The target is a nuclear transport factor 2 family protein from Balneolaceae.

Target sequence: MKIFNTAILLLLFSSTTVFAQNSDKTMTNDQEAFVQVLDDFKSAIIDNDQEQASSLLTKDARILEGGGIETKKEYLSHHFHSDGKFLSAMDMKVISRKVKSTKSTAWVSTTSSMKGTYNDREMDLKSAELAVLVKTEDRWKISAVHWSSR

Starting minibinder sequence: MKKVIENVEPADVPVVAAKLAQSIVKKHGLKNVEYVFENFYFDEEDDNILVMEFHPKATDEDGNDYEAKITIYFKHEENKLYYEIDIEIIKQ

Predicted structure:
């Protein structure tokens, strides 16, 4: 039996357990939105979909890789294609992900394993990614991402 | 001692942090720096602290090769980026 009196009905909503972890509990789970943008961006790189990748970045986005800092235009014109070819050859698996956010800014730290064969070389790497997303016009977009591997 | 960079918006932190990391090696008279950024993550005990760990490889003024282990701790608060650097030199 449930002691689900009127007070428990109010608790049922306020518990947010019903919303918890559901992707469409919009204002209560921005973390799924951040992750989806990052996953979509990775997919756009793999699929060589420059228009989609561009739409997920802010105008002033910066891509940081290999000790370099590229503007949005520079990345999409240069490393985007080679990154796509490399990642297409990898089996990538997320090891851990941590998020810290405000209502308008999110920092997302992701570590992943990458295994595969590229240019006739076996690869077994750990990837580190720190991404910053900002909420612009009710959408989350990437304003900076730092990539490294070892 | 208070090391701080003023006027850093939350969204600019990765760029500012990366530029600081690059400058640390140059300040120590290092040449031919090859950067390898290994991790940039939240501190396990205080999620208000970001940690950057990396092992630049470089040569000194006399041409000797070496590797450093650099850890930089960042705390961003009120558009100020506070930081603390820990450097360990590892000979090659």

Every structure and outcome here is a computed prediction, and none has been tested by experiment.

## Round 1

The starting design is the first template, and it receives p.Val15Met + p.Phe40His + p.His76Ile. Binder Val15, in helix 1, rests against target Arg62 and Leu64. Phe40, in strand 2, lies on target Leu130 and His146, and His76, in strand 4, meets target Trp107.

Adding these mutations should make binding weaker, so the template stays. Met15 moves to target Ile69, while His40 trades target His146 for Ala128, Glu129 and a backbone hydrogen bond to Ser109. Ile76 still reaches target Trp107, but binder Pro10, Val13 and Leu50 lose their links to it, which may be the main cost.

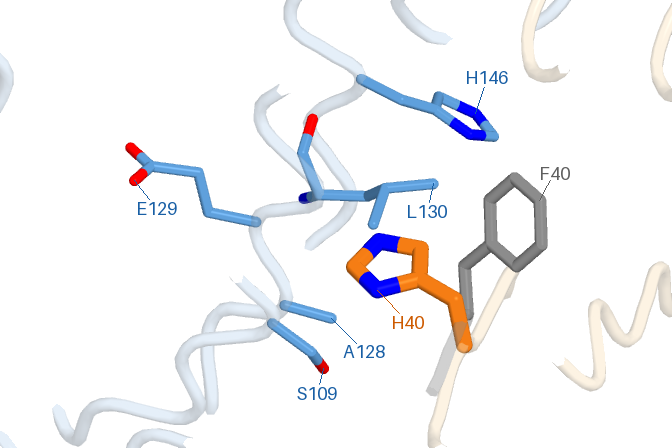
p.Phe40His beside target Ser109, Leu130 and His146, with the old side chain gray, the new one orange and target residues blue. Throughout, dashed lines are the polar contacts of just the one model drawn; a bond that most other predictions lack is treated as absent in the text.

## Round 2

The mutations are p.Phe40Tyr + p.Phe42Gln + p.Asp47Gln. Binder Phe40 covers target Leu130 and His146, its strand neighbor Phe42 spans target Lys98, Lys100, Trp107 and Ser109, and loop residue Asp47 grazes target Lys100.

Predicted binding deteriorates versus the template. Tyr40 and Gln47 keep the old contacts, but Gln42 retains only target Lys98. A flexible amide is probably a poor substitute for a ring that lies across both tryptophan and lysine side chains.

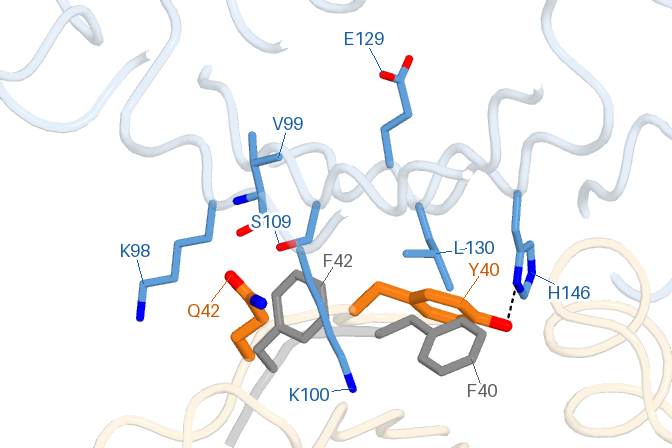
p.Phe40Tyr + p.Phe42Gln with target Lys98, Lys100, Leu130 and His146.

## Round 3

In p.Val15Ile + p.Phe40His, binder Val15 starts against target Arg62 and Leu64, and Phe40 against target Leu130 and His146.

Introducing the pair decreases predicted affinity. Ile15 keeps both partners. His40 hydrogen-bonds to target Ser109 and the backbone of Glu129 and Leu130, but again leaves His146, and binder Pro14 loses target Ala144. The new polar bonds may not repay the cost of taking histidine out of water.

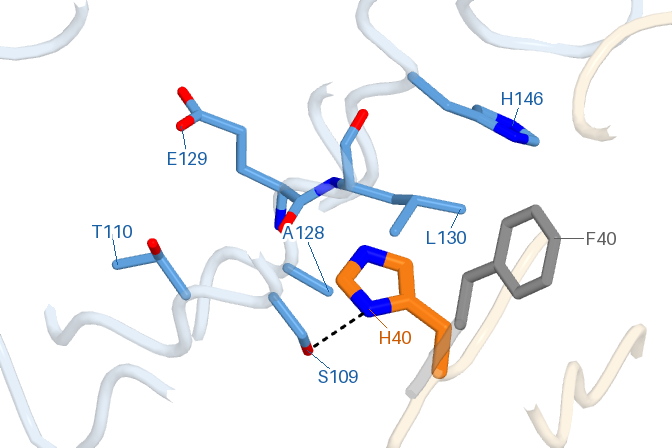
p.Phe40His among target Ser109, Ala128, Glu129, Leu130 and His146.

## Round 4

Next comes p.Pro14Val + p.Lys91Glu. Binder Pro14, in helix 1, sits on target Val132 and Ala144, while Lys91, in strand 5, has no lasting contact with the target.

Relative to the template, predicted binding is about unchanged, and the pair is not kept. Val14 touches target Leu130 and Val132, binder Val15 lets go of target Leu64, and Glu91 finds no partner. Either both mutations matter little or their effects cancel.

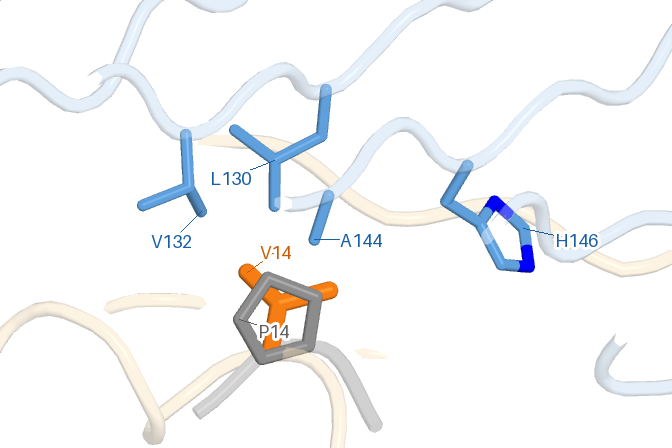
p.Pro14Val beside target Leu130, Val132 and Ala144.

## Round 5

Here p.Pro14Val is tried alone, replacing the binder proline that rests on target Val132 and Ala144.

This mutation pushes predicted binding upward, and the variant becomes the template. Val14 reaches target Leu64, Leu130 and Val132, although binder Val15 again loses Leu64. A branched nonpolar side chain seems to fit this greasy patch better, and valine also restores a backbone NH to the helix. By comparison, p.Lys91Glu appears to cancel the gain in round 4, for reasons no direct contact explains.

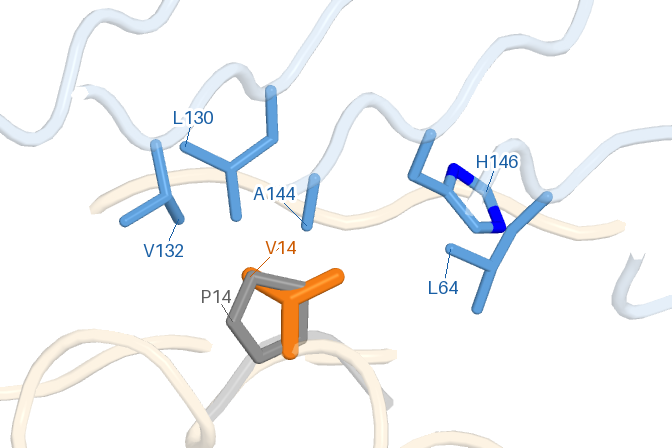
p.Pro14Val among target Leu64, Leu130, Val132 and Ala144.

## Round 6

The new template receives p.Val13Leu + p.Glu38Asp. Binder Val13, in helix 1, leans on target Trp107. Glu38, in strand 2, lies against and hydrogen-bonds to target His146, and makes a backbone hydrogen bond to Ser148.

Adding these mutations should make binding weaker. Leu13 still meets the tryptophan, and Asp38 keeps both bonds while shifting its packing to Ser148. However, binder Pro10 loses its backbone bond to target Trp107, and Val14 swaps target Val132 for Ala144. The larger leucine may nudge the helix out of place, though the shorter acid could also contribute.

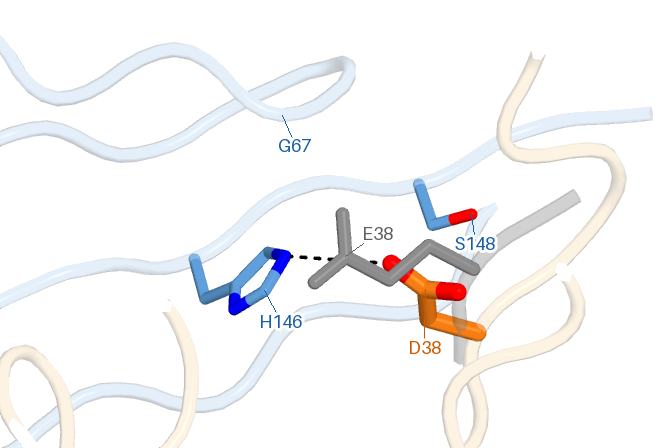
p.Glu38Asp beside target Gly67, His146 and Ser148.

## Round 7

The pair p.Pro10Arg + p.Val13Pro alters the start of helix 1. Binder Pro10, in the preceding loop, touches target Thr105 and makes a backbone hydrogen bond to Trp107, which Val13 also contacts.

Predicted binding deteriorates sharply versus the template. The variant cannot be placed reliably, so there are no new contacts to read. Removing a rigid proline from the loop and adding one to the helix plausibly reshapes this segment.

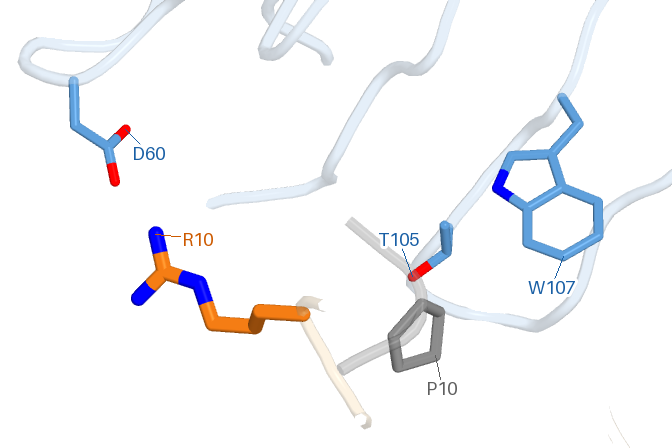
p.Pro10Arg laid onto the earlier design's pose, near target Asp60, Thr105 and Trp107.

## Round 8

The mutations are p.Lys19Glu + p.Phe40Trp. Binder Lys19, in helix 1, lies along target Ile69, and Phe40 covers target Leu130 and His146.

Introducing them decreases predicted affinity. Glu19 keeps its partner, and Trp40 keeps both of its own while adding hydrogen bonds to target His146 and, through the backbone, Ser109. Binder Asp47 gains a salt bridge to target Lys100, while Leu50 loses target Trp107. These contacts do not clearly explain the decline.

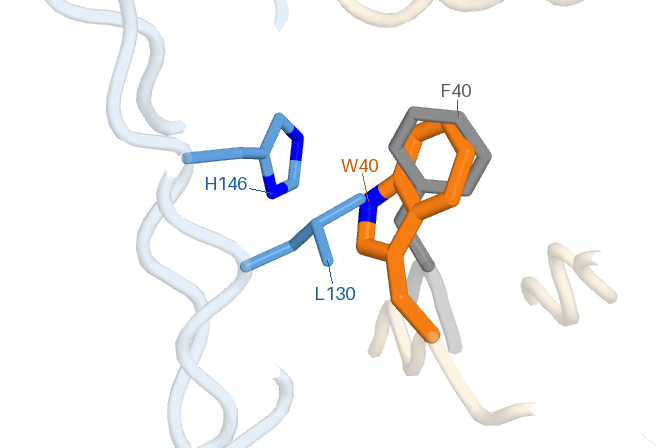
p.Phe40Trp against target Leu130 and His146.

## Round 9

This round tests p.Pro10Phe + p.Gln22His. Binder Pro10 engages target Thr105 and Trp107, and Gln22, in helix 1, hydrogen-bonds to the backbone of target Gly67, a loop residue.

Relative to the template, predicted binding deteriorates. Phe10 spreads over target Thr105, Ala106, Trp107 and Val132 but lacks the backbone bond, and His22 touches Gly67 without bonding to it. Binder His76 also leaves target Trp107. The added nonpolar surface apparently fails to make up for these losses.

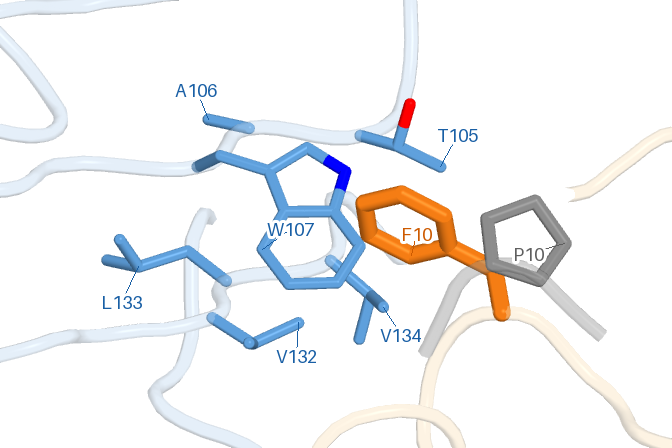
p.Pro10Phe among target Thr105, Ala106, Trp107 and Val132.

## Round 10

The set is p.Tyr35Lys + p.Phe40Glu + p.Glu44Ile. In strand 2, binder Tyr35 rests on target Gly67 and Phe40 on target Leu130 and His146. Loop residue Glu44 only brushes target Lys98.

Together they push predicted binding far downward. The binder shifts, leaving Lys35 without a steady partner and Glu40 at the fringe of target Ala128 and Ser148 to Arg150. Binder Phe42 takes over the Leu130 and His146 patch, and Ile44 fills much of the site it vacates. The slide suggests that this patch prefers a hydrophobic ring to a charge.

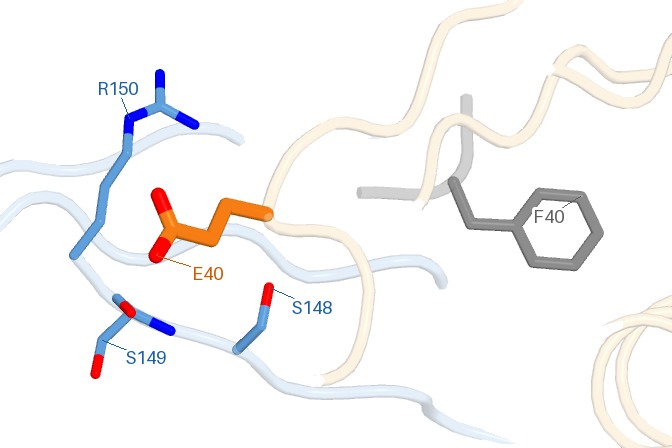
p.Phe40Glu near target Ser148, Ser149 and Arg150, with the old binder laid onto the new pose.

## Round 11

The template receives p.Pro10Glu + p.Phe37Arg + p.Leu50Asp. Binder Pro10 meets target Thr105 and Trp107, Phe37 in strand 2 now lies against target Arg150, and Leu50 in strand 3 touches target Trp107.

Adding these mutations should make binding much weaker. In a shifted pose, Glu10 hydrogen-bonds to target Trp107 and Asp50 forms a salt bridge with target Lys100, but Arg37 sits close to the like charge of Arg150. Repulsion there, along with two acids crowding the tryptophan, probably outweighs the new bonds.

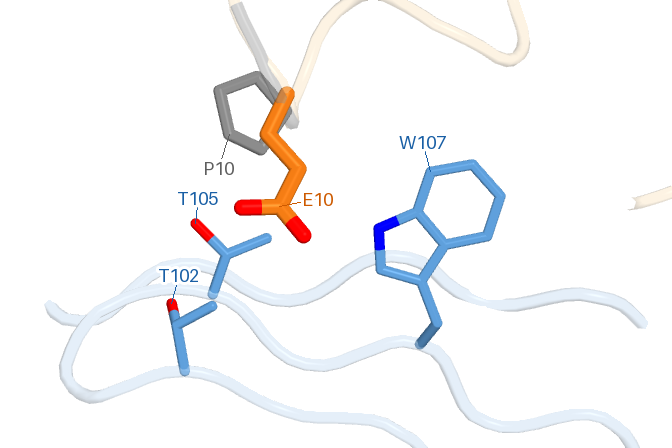
p.Pro10Glu beside target Thr102, Thr105 and Trp107.

## Round 12

In p.Gln22Glu + p.Phe40Ile, binder Gln22 starts out bonded to the backbone of target Gly67, and Phe40 sits on target Leu130 and His146.

Predicted binding deteriorates steeply versus the template. Glu22 has no stable contact, perhaps because a carboxylate cannot donate a hydrogen bond to a backbone carbonyl. Ile40 keeps both partners but offers no flat ring. Binder Phe42 also trades target Lys98 for Leu130, and His76 loses target Trp107.

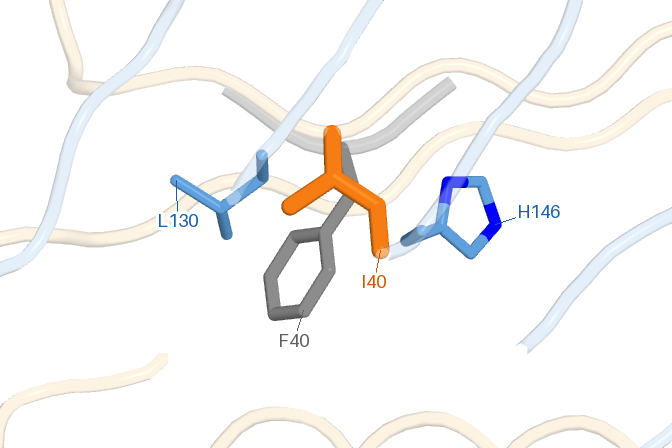
p.Phe40Ile against target Leu130 and His146.

## Round 13

Both mutations in p.Val13Ser + p.Gln22Asn lie in helix 1. Binder Val13 leans on target Trp107, and Gln22 bonds to the backbone of target Gly67.

Introducing the pair increases predicted affinity, and this variant becomes the template. Ser13 hydrogen-bonds to Trp107, while Asn22 keeps the Gly67 bond with a shorter amide. Binder Pro10 now lies against the tryptophan instead of bonding to it, and Tyr35 gains target Gly66. Smaller side chains may let the helix settle more comfortably, but neither mutation can be credited separately.

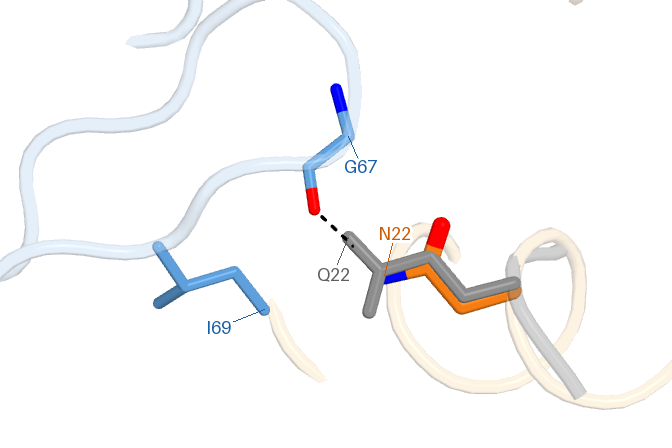
p.Gln22Asn beside target Gly67 and Ile69.

## Round 14

Next is p.Glu38Pro + p.Phe40Leu + p.Leu50Phe. Binder Glu38 bonds to target His146 and Ser148. In this template, Phe40 touches target Ala128, Glu129, Leu130 and His146 and makes a backbone bond to Ser109, while Leu50 rests on target Leu130.

Relative to the template, predicted binding deteriorates. Pro38 keeps only the backbone bond to Ser148, and Leu40 only Leu130 and His146. Phe50 adds target Trp107, but binder Met52 and Phe54 lose target Leu130 and His146, respectively. Thinner coverage of the target's sheet is the likely cause.

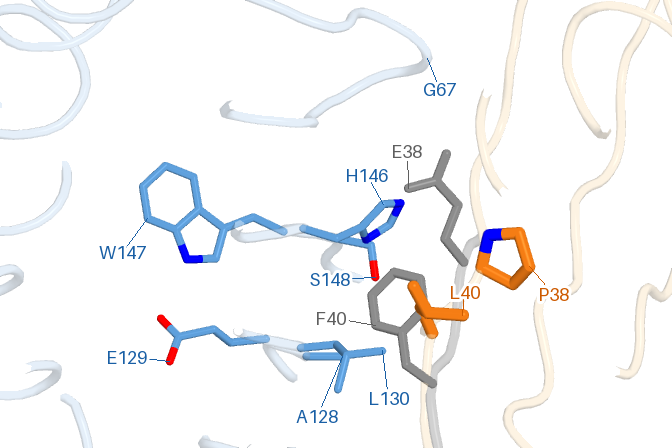
p.Glu38Pro + p.Phe40Leu over target Ala128, Glu129, Leu130, His146 and Ser148.

## Round 15

The mutations are p.Ala18Leu + p.Tyr35Phe + p.Asn39Glu. Binder Ala18, in helix 1, hardly reaches target Leu64, Ile69 and His146. Tyr35 lies on target Gly66 and Gly67, and Asn39, in strand 2, has no regular partner.

The trio pushes predicted binding upward and is carried into the template. Leu18 fills the space against target Leu64, Gly67, Gly68 and Ile69, Phe35 stays on Gly67, and Glu39 forms a salt bridge with target Arg150. Binder Pro10 and Ala11 gain target Val134 and Ser143, respectively, while Asn22 loses its bond. Both the filled gap and the charge pair are plausible contributors.

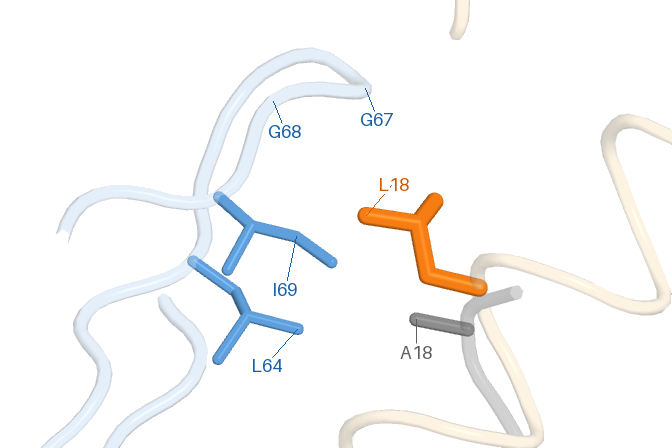
p.Ala18Leu against target Leu64, Gly67, Gly68 and Ile69, with the old binder laid onto the new pose.

## Round 16

The single mutation p.Asp12Pro replaces a binder residue early in helix 1 that skims target Arg62.

Adding it should make binding weaker. Pro12 makes no steady contact, binder Pro10 trades target Val134 for Trp107, and Val14 loses target Ala144. The aspartate may supply a loose attraction to the arginine, or proline may alter how the helix begins.

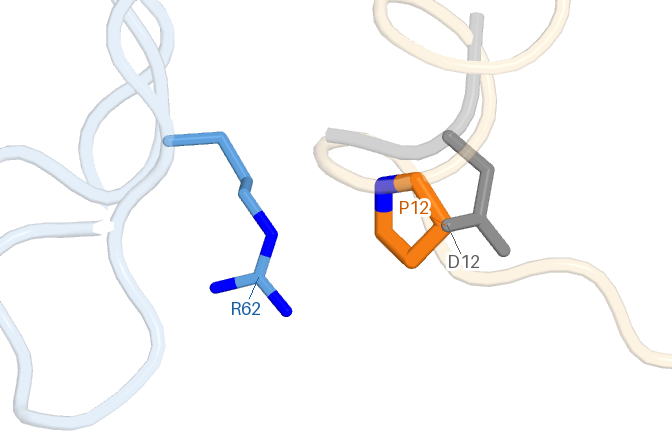
p.Asp12Pro near target Arg62.

## Round 17

The set is p.Ala11Arg + p.Leu18Arg + p.Phe40Ile. Binder Ala11, in helix 1, sits against target Val132 and Ser143. Leu18 covers target Leu64 and Gly67 to Ile69, and Phe40 holds its site around target Leu130 and His146.

Predicted binding deteriorates versus the template. Arg11 forms a salt bridge with target Asp60, but binder Asp12 ends up near that same acid, and Val14 loses target Leu64 and Ala144. Arg18 brings charge to a nonpolar patch, while Ile40 lacks the contacts with target Ser109, Ala128 and Glu129. Poorer packing probably outweighs the salt bridge.

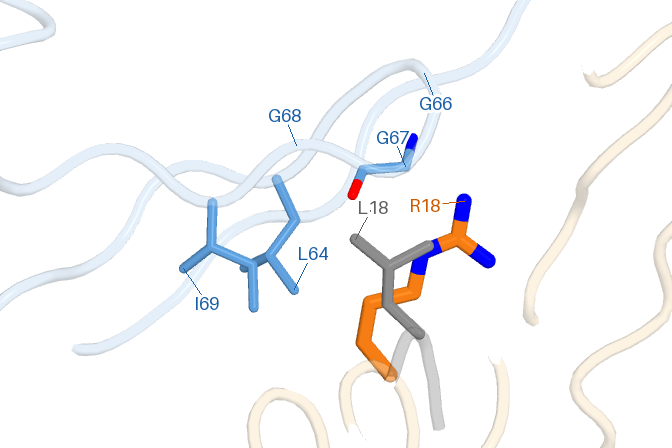
p.Leu18Arg beside target Leu64, Gly67, Gly68 and Ile69.

## Round 18

In p.Pro10Lys + p.Ser13Leu, binder Pro10 starts against target Thr105 and Val134, with a backbone bond to Trp107. Ser13 has only a glancing contact with that tryptophan.

Introducing the pair greatly decreases predicted affinity, and no dependable bound structure emerges. As in round 7, changing both positions may disturb the turn into helix 1, though no contacts are available to confirm this.

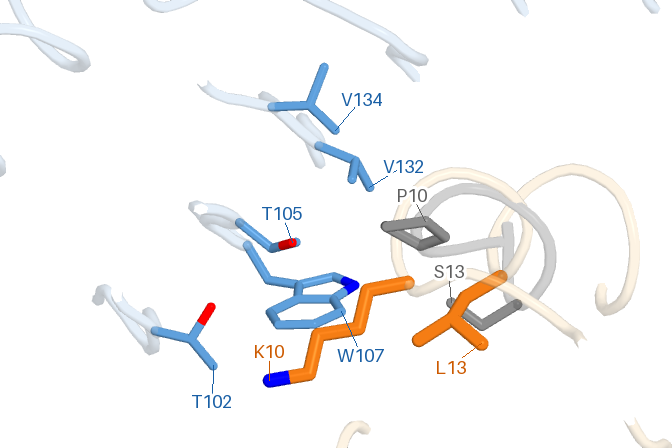
p.Pro10Lys + p.Ser13Leu laid onto the earlier design's pose, near target Thr105, Trp107 and Val134.

## The resulting design

The best design comes from round 15 and carries p.Val13Ser + p.Pro14Val + p.Ala18Leu + p.Gln22Asn + p.Tyr35Phe + p.Asn39Glu. Its interface is modelled with confidence, and its predicted binding is far better than that of the starting design.

Final sequence: MKKVIENVEPADSVVVALKLANSIVKKHGLKNVEFVFEEFYFDEEDDNILVMEFHPKATDEDGNDYEAKITIYFKHEENKLYYEIDIEIIKQ

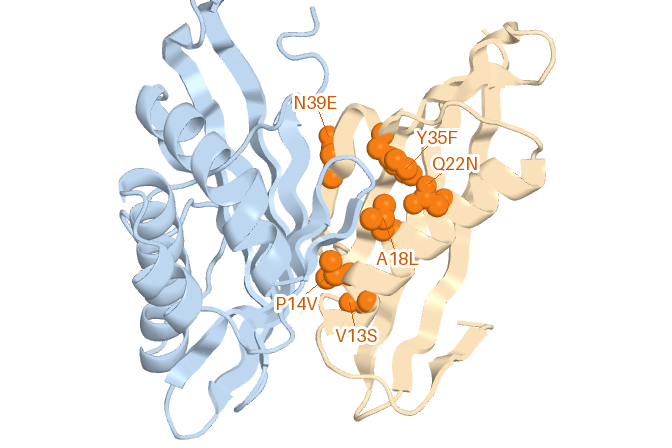
The whole final complex, with the target pale blue, the binder pale orange and side chains that differ from the start as orange spheres.

## What the target wants

Along binder helix 1, the predictions favor branched nonpolar side chains: Val14 against target Leu64, Leu130 and Ala144, and Leu18 against target Leu64 and Gly67 to Ile69. Only Val14 is a gain shown in isolation. The entry to the helix appears to need Pro10 beside target Trp107, with Asp12 retained and a small residue at 13. A neutral amide at 22 accompanies the better designs, although its bond does not persist.

Along binder strand 2, they favor phenylalanine at 40 over target Leu130 and His146, and at 42 between target Trp107, Lys98 and Lys100. Every variant that replaces Phe40 fares worse, though each carries other mutations too. Binder Leu50, Met52, Phe54 and His76 complete this surface. Around it, binder Glu38 bonds to target His146 and Ser148, and Glu39 and Asp47 pair with target Arg150 and Lys100, respectively.

The predictions argue against charge at binder positions 18, 40 and 50, a positive residue facing target Arg150, and new prolines early in helix 1. Extra hydrogen bonds or salt bridges do not appear to pay when they come at the expense of nonpolar packing.